# Side-chain substitutions in a minibinder against a DUF4259 protein

The target is a bacterial DUF4259 domain-containing protein.

Target sequence: MGTWGSGPFENDGAGDLLAGLREGDFVIDDFTSHADEEYLEADDAQAAIAYAEIVAVGRGIESASPHLDGIDAAAFCASLTPEQHAWILTTLERAIADSDTSELHELWAENGPEDLEEWRAPVARRLESLRALG

Starting binder sequence: SEELRKYFSRENLERVLAIMGRYARFAVRVYGQKYGFSEARQREFYAEIGRLLPRAIERQGRRFAGQLRTRKDVREAQRAIRAEIRAELDALV

The two are predicted to dock like this:
Amino acid sequence: MGTWGSGPFENDGAGDLLAGLREGDFVIDDFTSHADEEYLEADDAQAAIAYAEIVAVGRGIESASPHLDGIDAAAFCASLTPEQHAWILTTLERAIADSDTSELHELWAENGPEDLEEWRAPVARRLESLRALG
Amino acid sequence: SEELRKYFSRENLERVLAIMGRYARFAVRVYGQKYGFSEARQREFYAEIGRLLPRAIERQGRRFAGQLRTRKDVREAQRAIRAEIRAELDALV
């Protein structure tokens, strides 16, 4: 079975993404080039959340996770274009906005407001921390 | 399978199946944490979702037949599928 927790790396999409990163393939342009502008699919949201955590580690805001073994978070941060960085932040904002436009939000909301908030709050805090860098 | 293709184009069926696979794993985790499932119970629960999904997908596909023109239409069908499965899972716990 795949990873099923609410943490940024506890899902099947993050596992595939992390494996690529260990081989030096960030694949972020696969997400930015074909995202549905009106509706955010859960895979895109999960990728943005995982990338945001990697940025937090590479910027020294967060301690490294065992999920990131073999990944150079600082190198990932250095490789981000301004457009890619903006995509991460915008997509975190979209992910937590509401169920009408975010599939991942809808999945958590369908399980009740307590489960939704348990997932949403850490993502909102990460978005705030990345925006406050400076 | 071939019956589901009556109601979904190939592309739409692939989207429905991909999302339902993610939903299945999501649901096993959430119910497993809530009700304290062992690994064996998680596998049984996952298998039960797998038995429920094809019927739910066919029923909702038939209900929405002729109305699946946009990605938004497919998302509405997916919501209905998840709601049906969730009702069944709630009855199992």

Every gain, loss and unchanged result described here, like every structure, comes from computation rather than measurement.

## The interface around target Leu107 and Glu110

Binder Phe26, on helix 2, rests against target Leu107 and Trp108 in the starting design, our first reference. What does p.Phe26Asp do?

The predicted effect is strongly negative, and the reference stays. The design cannot be placed on the target with confidence, so its new contacts are unknown. A short, charged carboxylate is costly to remove from water, and it probably makes a poor replacement for an aromatic ring on this hydrophobic patch.

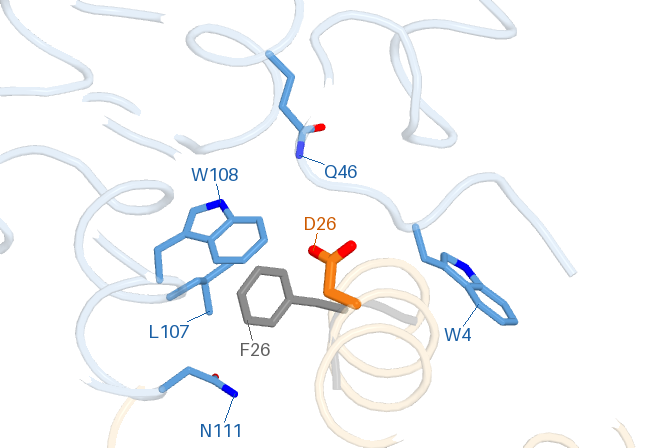
The p.Phe26Asp design is laid onto the earlier pose, with the old side chain in gray, the new one in orange, and target residues including Leu107 and Trp108 in blue. Each close-up shows one of several predicted models, with close polar atoms joined by dashes; the text goes by what most predictions agree on, which may be fewer bonds.

On helix 4, binder Arg82 forms salt bridges with target Glu106 and Glu110 and lies against Leu107. How does p.Arg82Met, which keeps a long side chain but removes the charge, compare?

This design ranks lower and is set aside. Met82 still meets the glutamates, and binder Tyr23 gains contact with target Leu107, but the salt bridges are gone. Filling the space beside these acidic residues seems to be worth less than pairing with their charge.

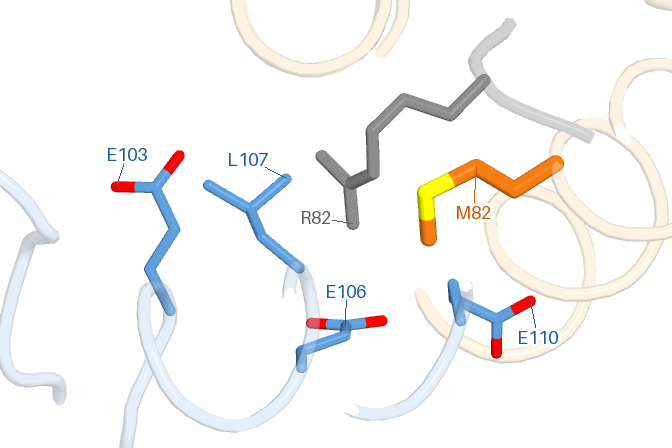
The p.Arg82Met substitution is shown with target Glu103, Glu106, Leu107 and Glu110.

One turn along the helix, binder Arg86 leans on target Glu110 and forms a salt bridge with it. What would you expect from p.Arg86Pro?

It is predicted to be severely damaging, so Arg86 stays. No reliable bound arrangement emerges. Proline removes the charge and also lacks the backbone amide hydrogen that a helix uses for hydrogen bonding. Either loss could contribute, and this design cannot separate them.

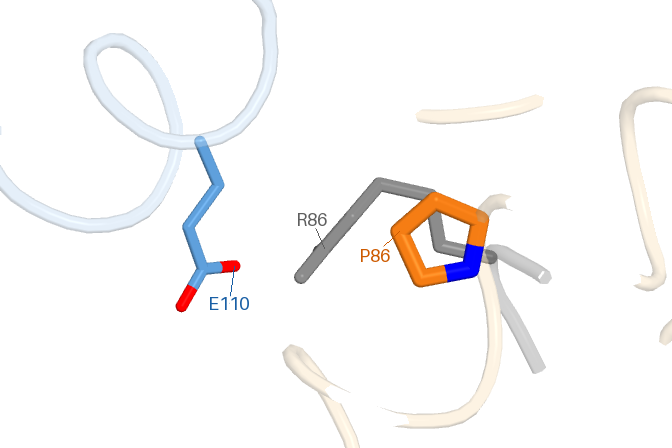
The p.Arg86Pro design is superimposed on the earlier pose beside target Glu110.

Back on helix 2, binder Tyr23 only grazes target Leu107. What follows when p.Tyr23Ile exchanges its ring for a branched aliphatic group?

The design ranks far below the reference and is dropped. Its position on the target is uncertain, and the faint original contact does little to explain so large an effect. Perhaps the tyrosine supports the binder's own fold.

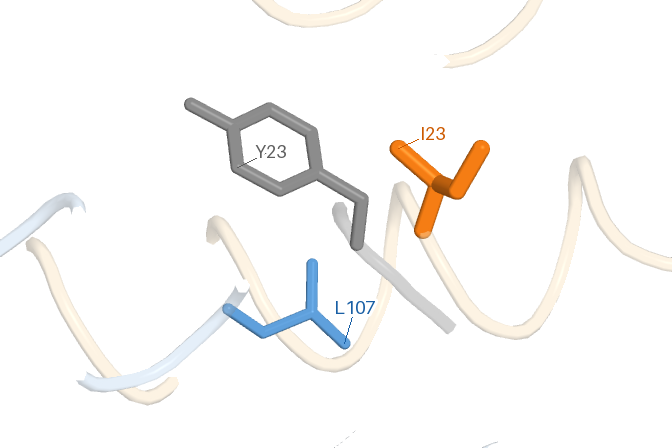
The p.Tyr23Ile substitution appears next to target Leu107.

## Helices 2 and 3 and the target's N-terminal region

Binder Arg25 lies against target Asp12 and makes a salt bridge with it. Where does p.Arg25Ala rank?

It ranks about level with the reference, which is retained. Ala25 hardly reaches Asp12, while a salt bridge appears elsewhere, between binder Arg71 and target Glu41. That pair may compensate, or the original bridge may contribute little, as is common for charges exposed to water.

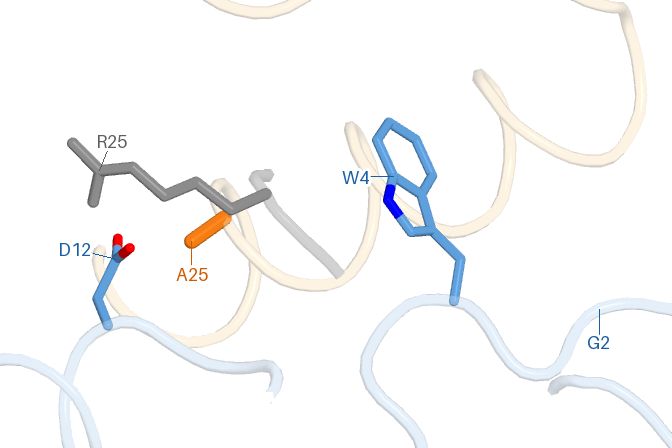
The p.Arg25Ala substitution is shown with target Gly2, Trp4 and Asp12.

Binder Arg29, also on helix 2, sits against Gly5 in a target loop. What happens with p.Arg29Met?

The substitution is predicted to be advantageous, and this design becomes the reference. Met29 keeps the Gly5 contact and adds target Trp4 and Trp108. The arginine has no salt bridge in the starting model, so an uncharged, flexible side chain plausibly suits these largely nonpolar surroundings better.

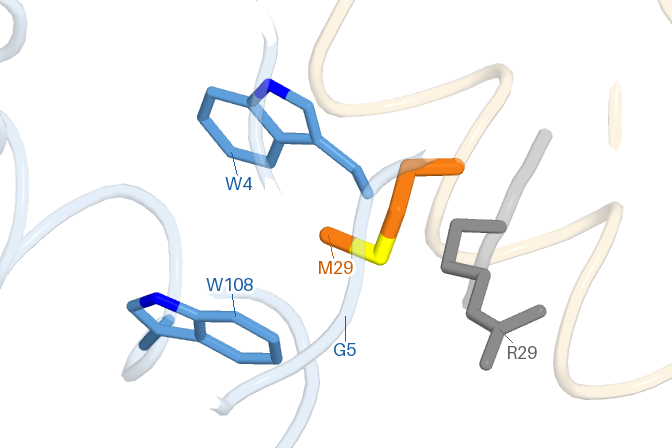
The p.Arg29Met substitution is shown among target Trp4, Gly5 and Trp108.

With Met29 in place, binder Tyr23 still just brushes target Leu107. How does p.Tyr23Ile fare in this background?

Again the predicted effect is strongly negative, and Tyr23 is kept. Ile23 makes no lasting contact with the target, although binder Arg22 gains a salt bridge to target Asp43. The contacts leave the penalty unexplained, but the repeat fits a structural role for tyrosine that isoleucine cannot fill.

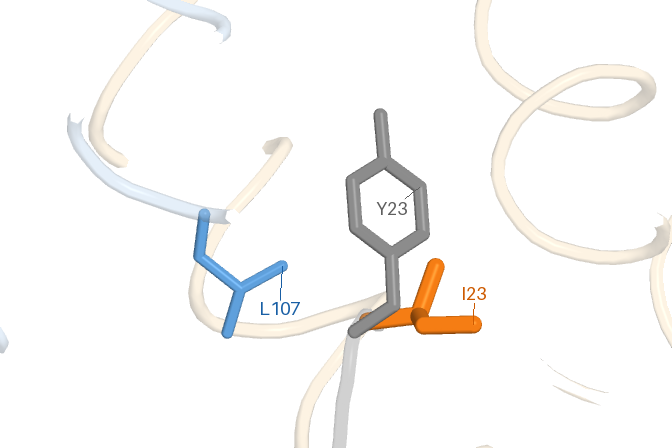
The p.Tyr23Ile substitution is drawn with target Leu107.

Binder Met29 now touches target Trp4, Gly5 and Trp108. What does a large aromatic ring do here, in p.Met29Trp?

The design ranks lower, so methionine remains. Trp29 keeps those neighbours, adds target Ser6, and hydrogen bonds to the backbone of Trp4 and Gly5. Meanwhile, binder Tyr46 loses its contact with target Met1. The bulky ring may shift the target's N-terminal segment at a cost that outweighs the local gains.

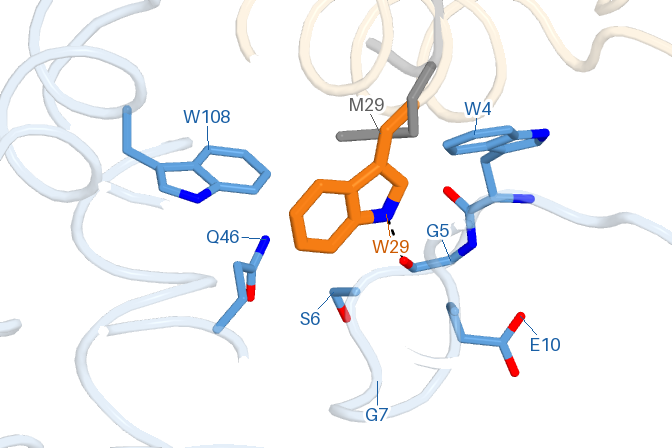
The p.Met29Trp substitution is shown with target residues including Trp4, Gly5, Ser6 and Trp108.

On helix 3, binder Gln42 makes glancing contact with target Met1 and Gly2. Does the more hydrophobic side chain of p.Gln42Met change the ranking?

The substitution is predicted to be tolerated, with no clear gain, and is not carried forward. Met42 finds no stable partner on the target, which suggests that this position lies at the margin of the interface.

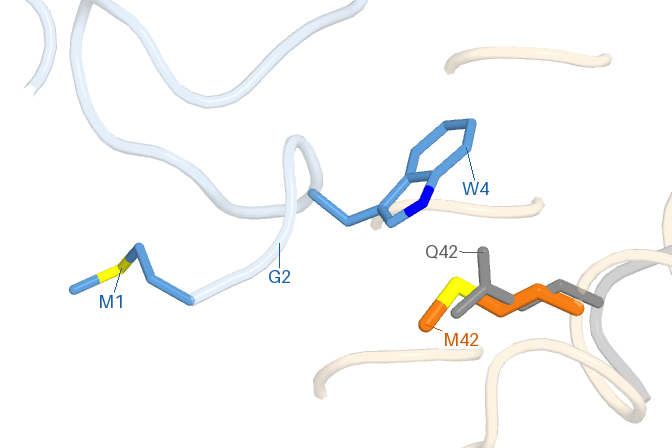
The p.Gln42Met substitution appears with target Met1, Gly2 and Trp4.

## The rim of the interface

Binder Arg15, early in helix 2, has no persistent contact with the target. What do you expect of p.Arg15Tyr?

The predicted effect is positive, and the design, carrying Tyr15 and Met29, becomes the reference. Tyr15 lightly touches target Tyr39 and Glu41. The ring may offer some surface to that loop, though such faint contacts are an incomplete explanation.

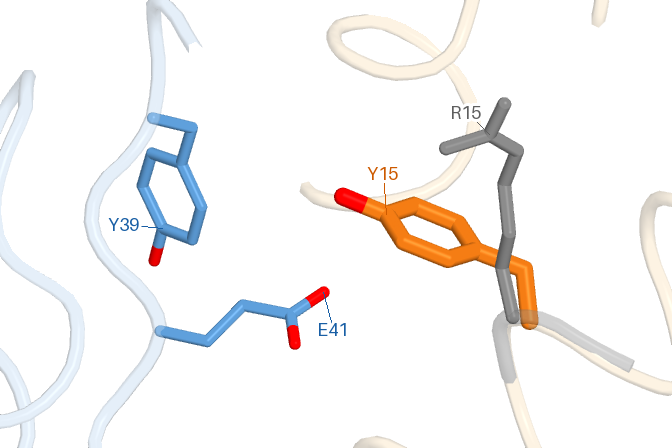
The p.Arg15Tyr substitution is shown with target Tyr39 and Glu41.

A turn further on, binder Ile19 skims target Glu103. What comes of shortening it with p.Ile19Ala?

This design ranks higher and takes over as the reference, adding Ala19 to Tyr15 and Met29. Alanine skims Glu103 much as isoleucine does, so the contacts do not account for the gain. Its greater preference for helices, or the room it leaves for neighbours, might be responsible.

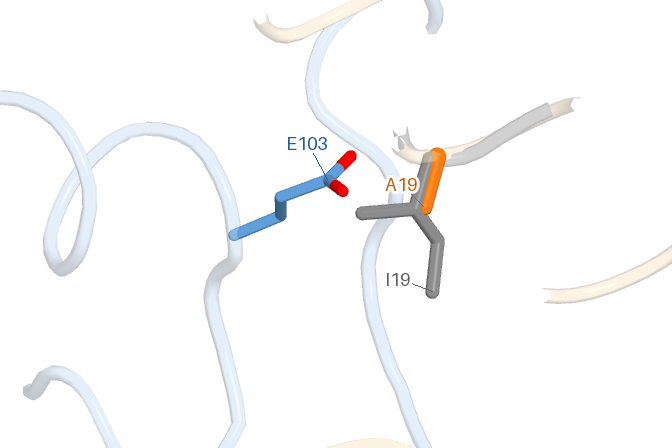
The p.Ile19Ala substitution appears beside target Glu103.

In this reference, binder Gln42 is just within reach of target Gly2. How does a negative charge, introduced by p.Gln42Glu, affect the design?

The ranking is essentially unchanged, and the reference stands. Glu42 holds no consistent contact with the target. Since methionine and glutamate both give neutral results, the interface probably depends little on this side chain.

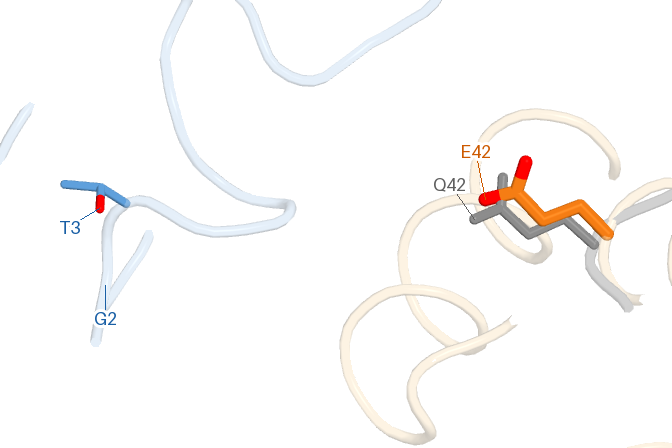
The p.Gln42Glu substitution is drawn with target Gly2 and Thr3.

## The target's acidic helix and tryptophan patch

Binder Arg82 still pairs with target Glu106 and Glu110 and rests on Leu107. What happens when p.Arg82Asn puts a short polar amide there?

It is predicted to be damaging, and Arg82 is retained. Asn82 makes only slight contact with Leu107 and Glu110 and forms no salt bridge, while binder Met29 picks up target Asn11. Both a nonpolar and a polar neutral replacement rank lower at position 82, suggesting that the site favors a positive charge with long reach.

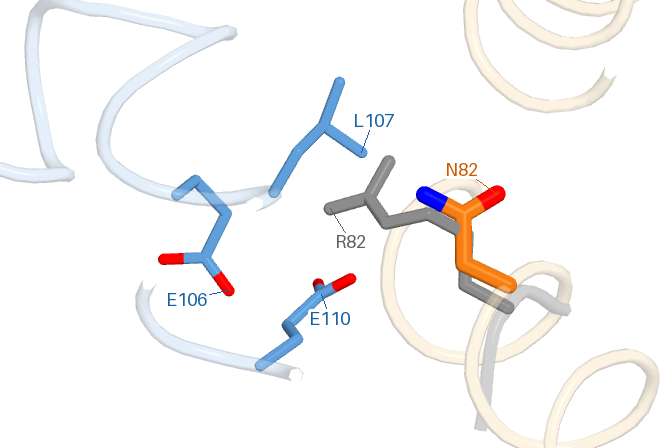
The p.Arg82Asn substitution is shown with target Glu106, Leu107 and Glu110.

Return to binder Met29, set against target Trp4, Gly5 and Trp108. How does the smaller, branched side chain of p.Met29Val compare?

The predicted effect is neutral, so the reference keeps methionine. Val29 holds on to Trp4 and Gly5 but loses Trp108, and binder Gln33 settles against target Gly5. Reaching Trp108 from position 29 therefore appears to be optional.

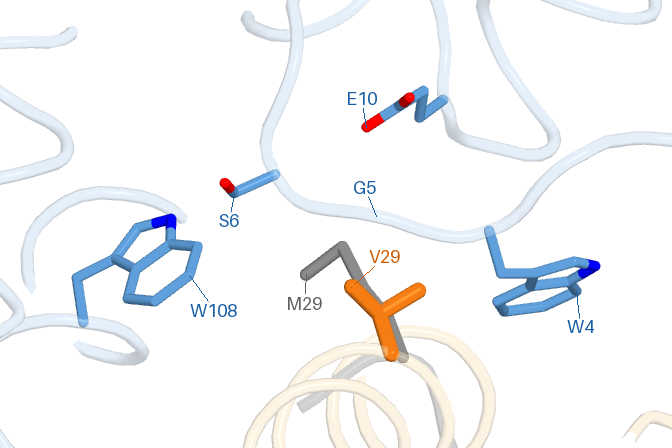
The p.Met29Val substitution appears with target residues including Trp4, Gly5 and Trp108.

Threonine resembles valine in shape but carries a hydroxyl. Starting from the same binder Met29, with its contacts to target Trp4, Gly5 and Trp108, what does p.Met29Thr do?

This too is predicted to be tolerated, leaving the reference unchanged. Thr29 gives up those close contacts and only brushes target Glu10. Methionine's advantage over arginine may thus owe less to added packing than to removing a long, charged side chain. An uncharged residue of modest size fits all the results here, although valine and threonine are assessed in a later background than arginine and tryptophan.

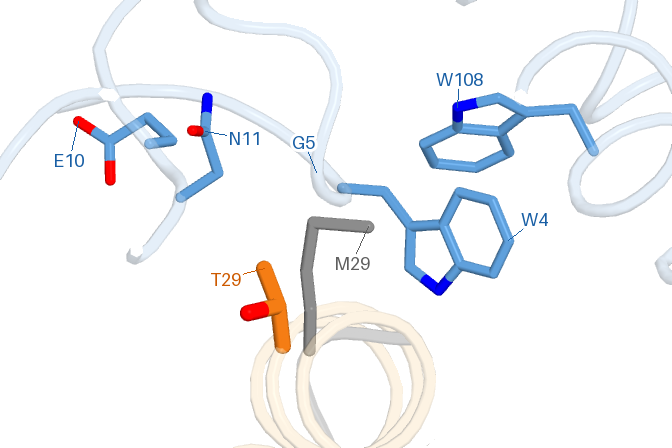
The p.Met29Thr substitution is shown with target residues including Trp4, Gly5, Glu10 and Trp108.

## A binder loop

Binder Gln67 lies in a loop and has no regular partner on the target. What does adding a positive charge through p.Gln67Arg do?

The design ranks about the same as the reference and is not adopted. Arg67 also finds no lasting partner. The target's binding surface is acidic, but an extra charge here is probably too distant to matter.

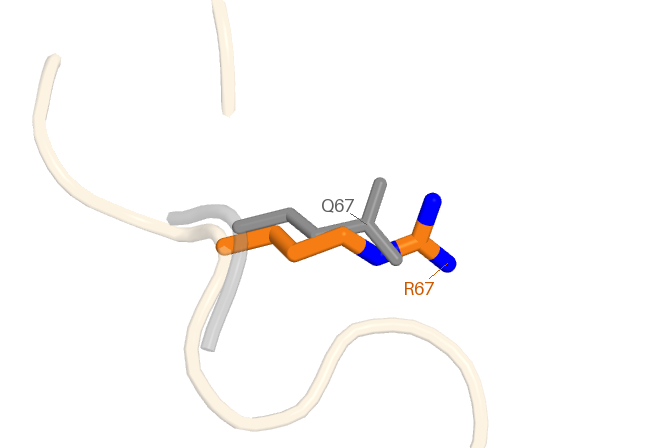
The p.Gln67Arg substitution is shown with no target residue near enough to be drawn.

## The whole interface

The best design overall carries p.Arg15Tyr, p.Ile19Ala and p.Arg29Met. It ranks far higher than the start, and its interface is predicted with confidence.

Final binder sequence: SEELRKYFSRENLEYVLAAMGRYARFAVMVYGQKYGFSEARQREFYAEIGRLLPRAIERQGRRFAGQLRTRKDVREAQRAIRAEIRAELDALV

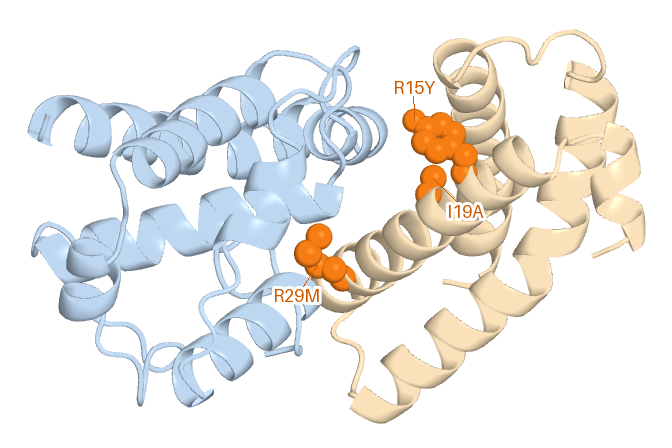
The final complex is shown with the target in pale blue, the binder in pale orange, and the side chains from p.Arg15Tyr, p.Ile19Ala and p.Arg29Met as orange spheres.

What, then, does this target want from a binder? The predictions favor a hydrophobic centre on helix 2. In the final model, binder Phe26 lies against target Leu104, Leu107 and Trp108, binder Val30 meets Trp108, and binder Met29 spans Trp4, Gly5 and Trp108. Position 26 appears to need a substantial nonpolar side chain, though aspartate is the only alternative examined. Position 29 accepts methionine, valine or threonine.

Around that centre, the predictions favor long, positive side chains that reach the target's carboxylates. On helix 4, binder Arg79 pairs with target Glu106, Arg82 with Glu106 and Glu110, and Arg86 with Glu110, while binder Arg75 rests on target Tyr39. On helix 2, binder Arg22 pairs with target Glu41 and Glu103, and Arg25 now pairs with target Asp43. The evidence is clearest for Arg82. Alanine is tolerated at position 25 in the starting background, and Arg22, Arg75 and Arg79 are never varied.

At the rim, the predictions favor binder Tyr15, a small Ala19 and the retention of Tyr23, all of which matter more than their light contacts suggest. They are indifferent to the substitutions tried at positions 42 and 67. They argue against aspartate at binder position 26, arginine or tryptophan at 29, a neutral side chain at 82, isoleucine at 23 and proline within the helix at 86.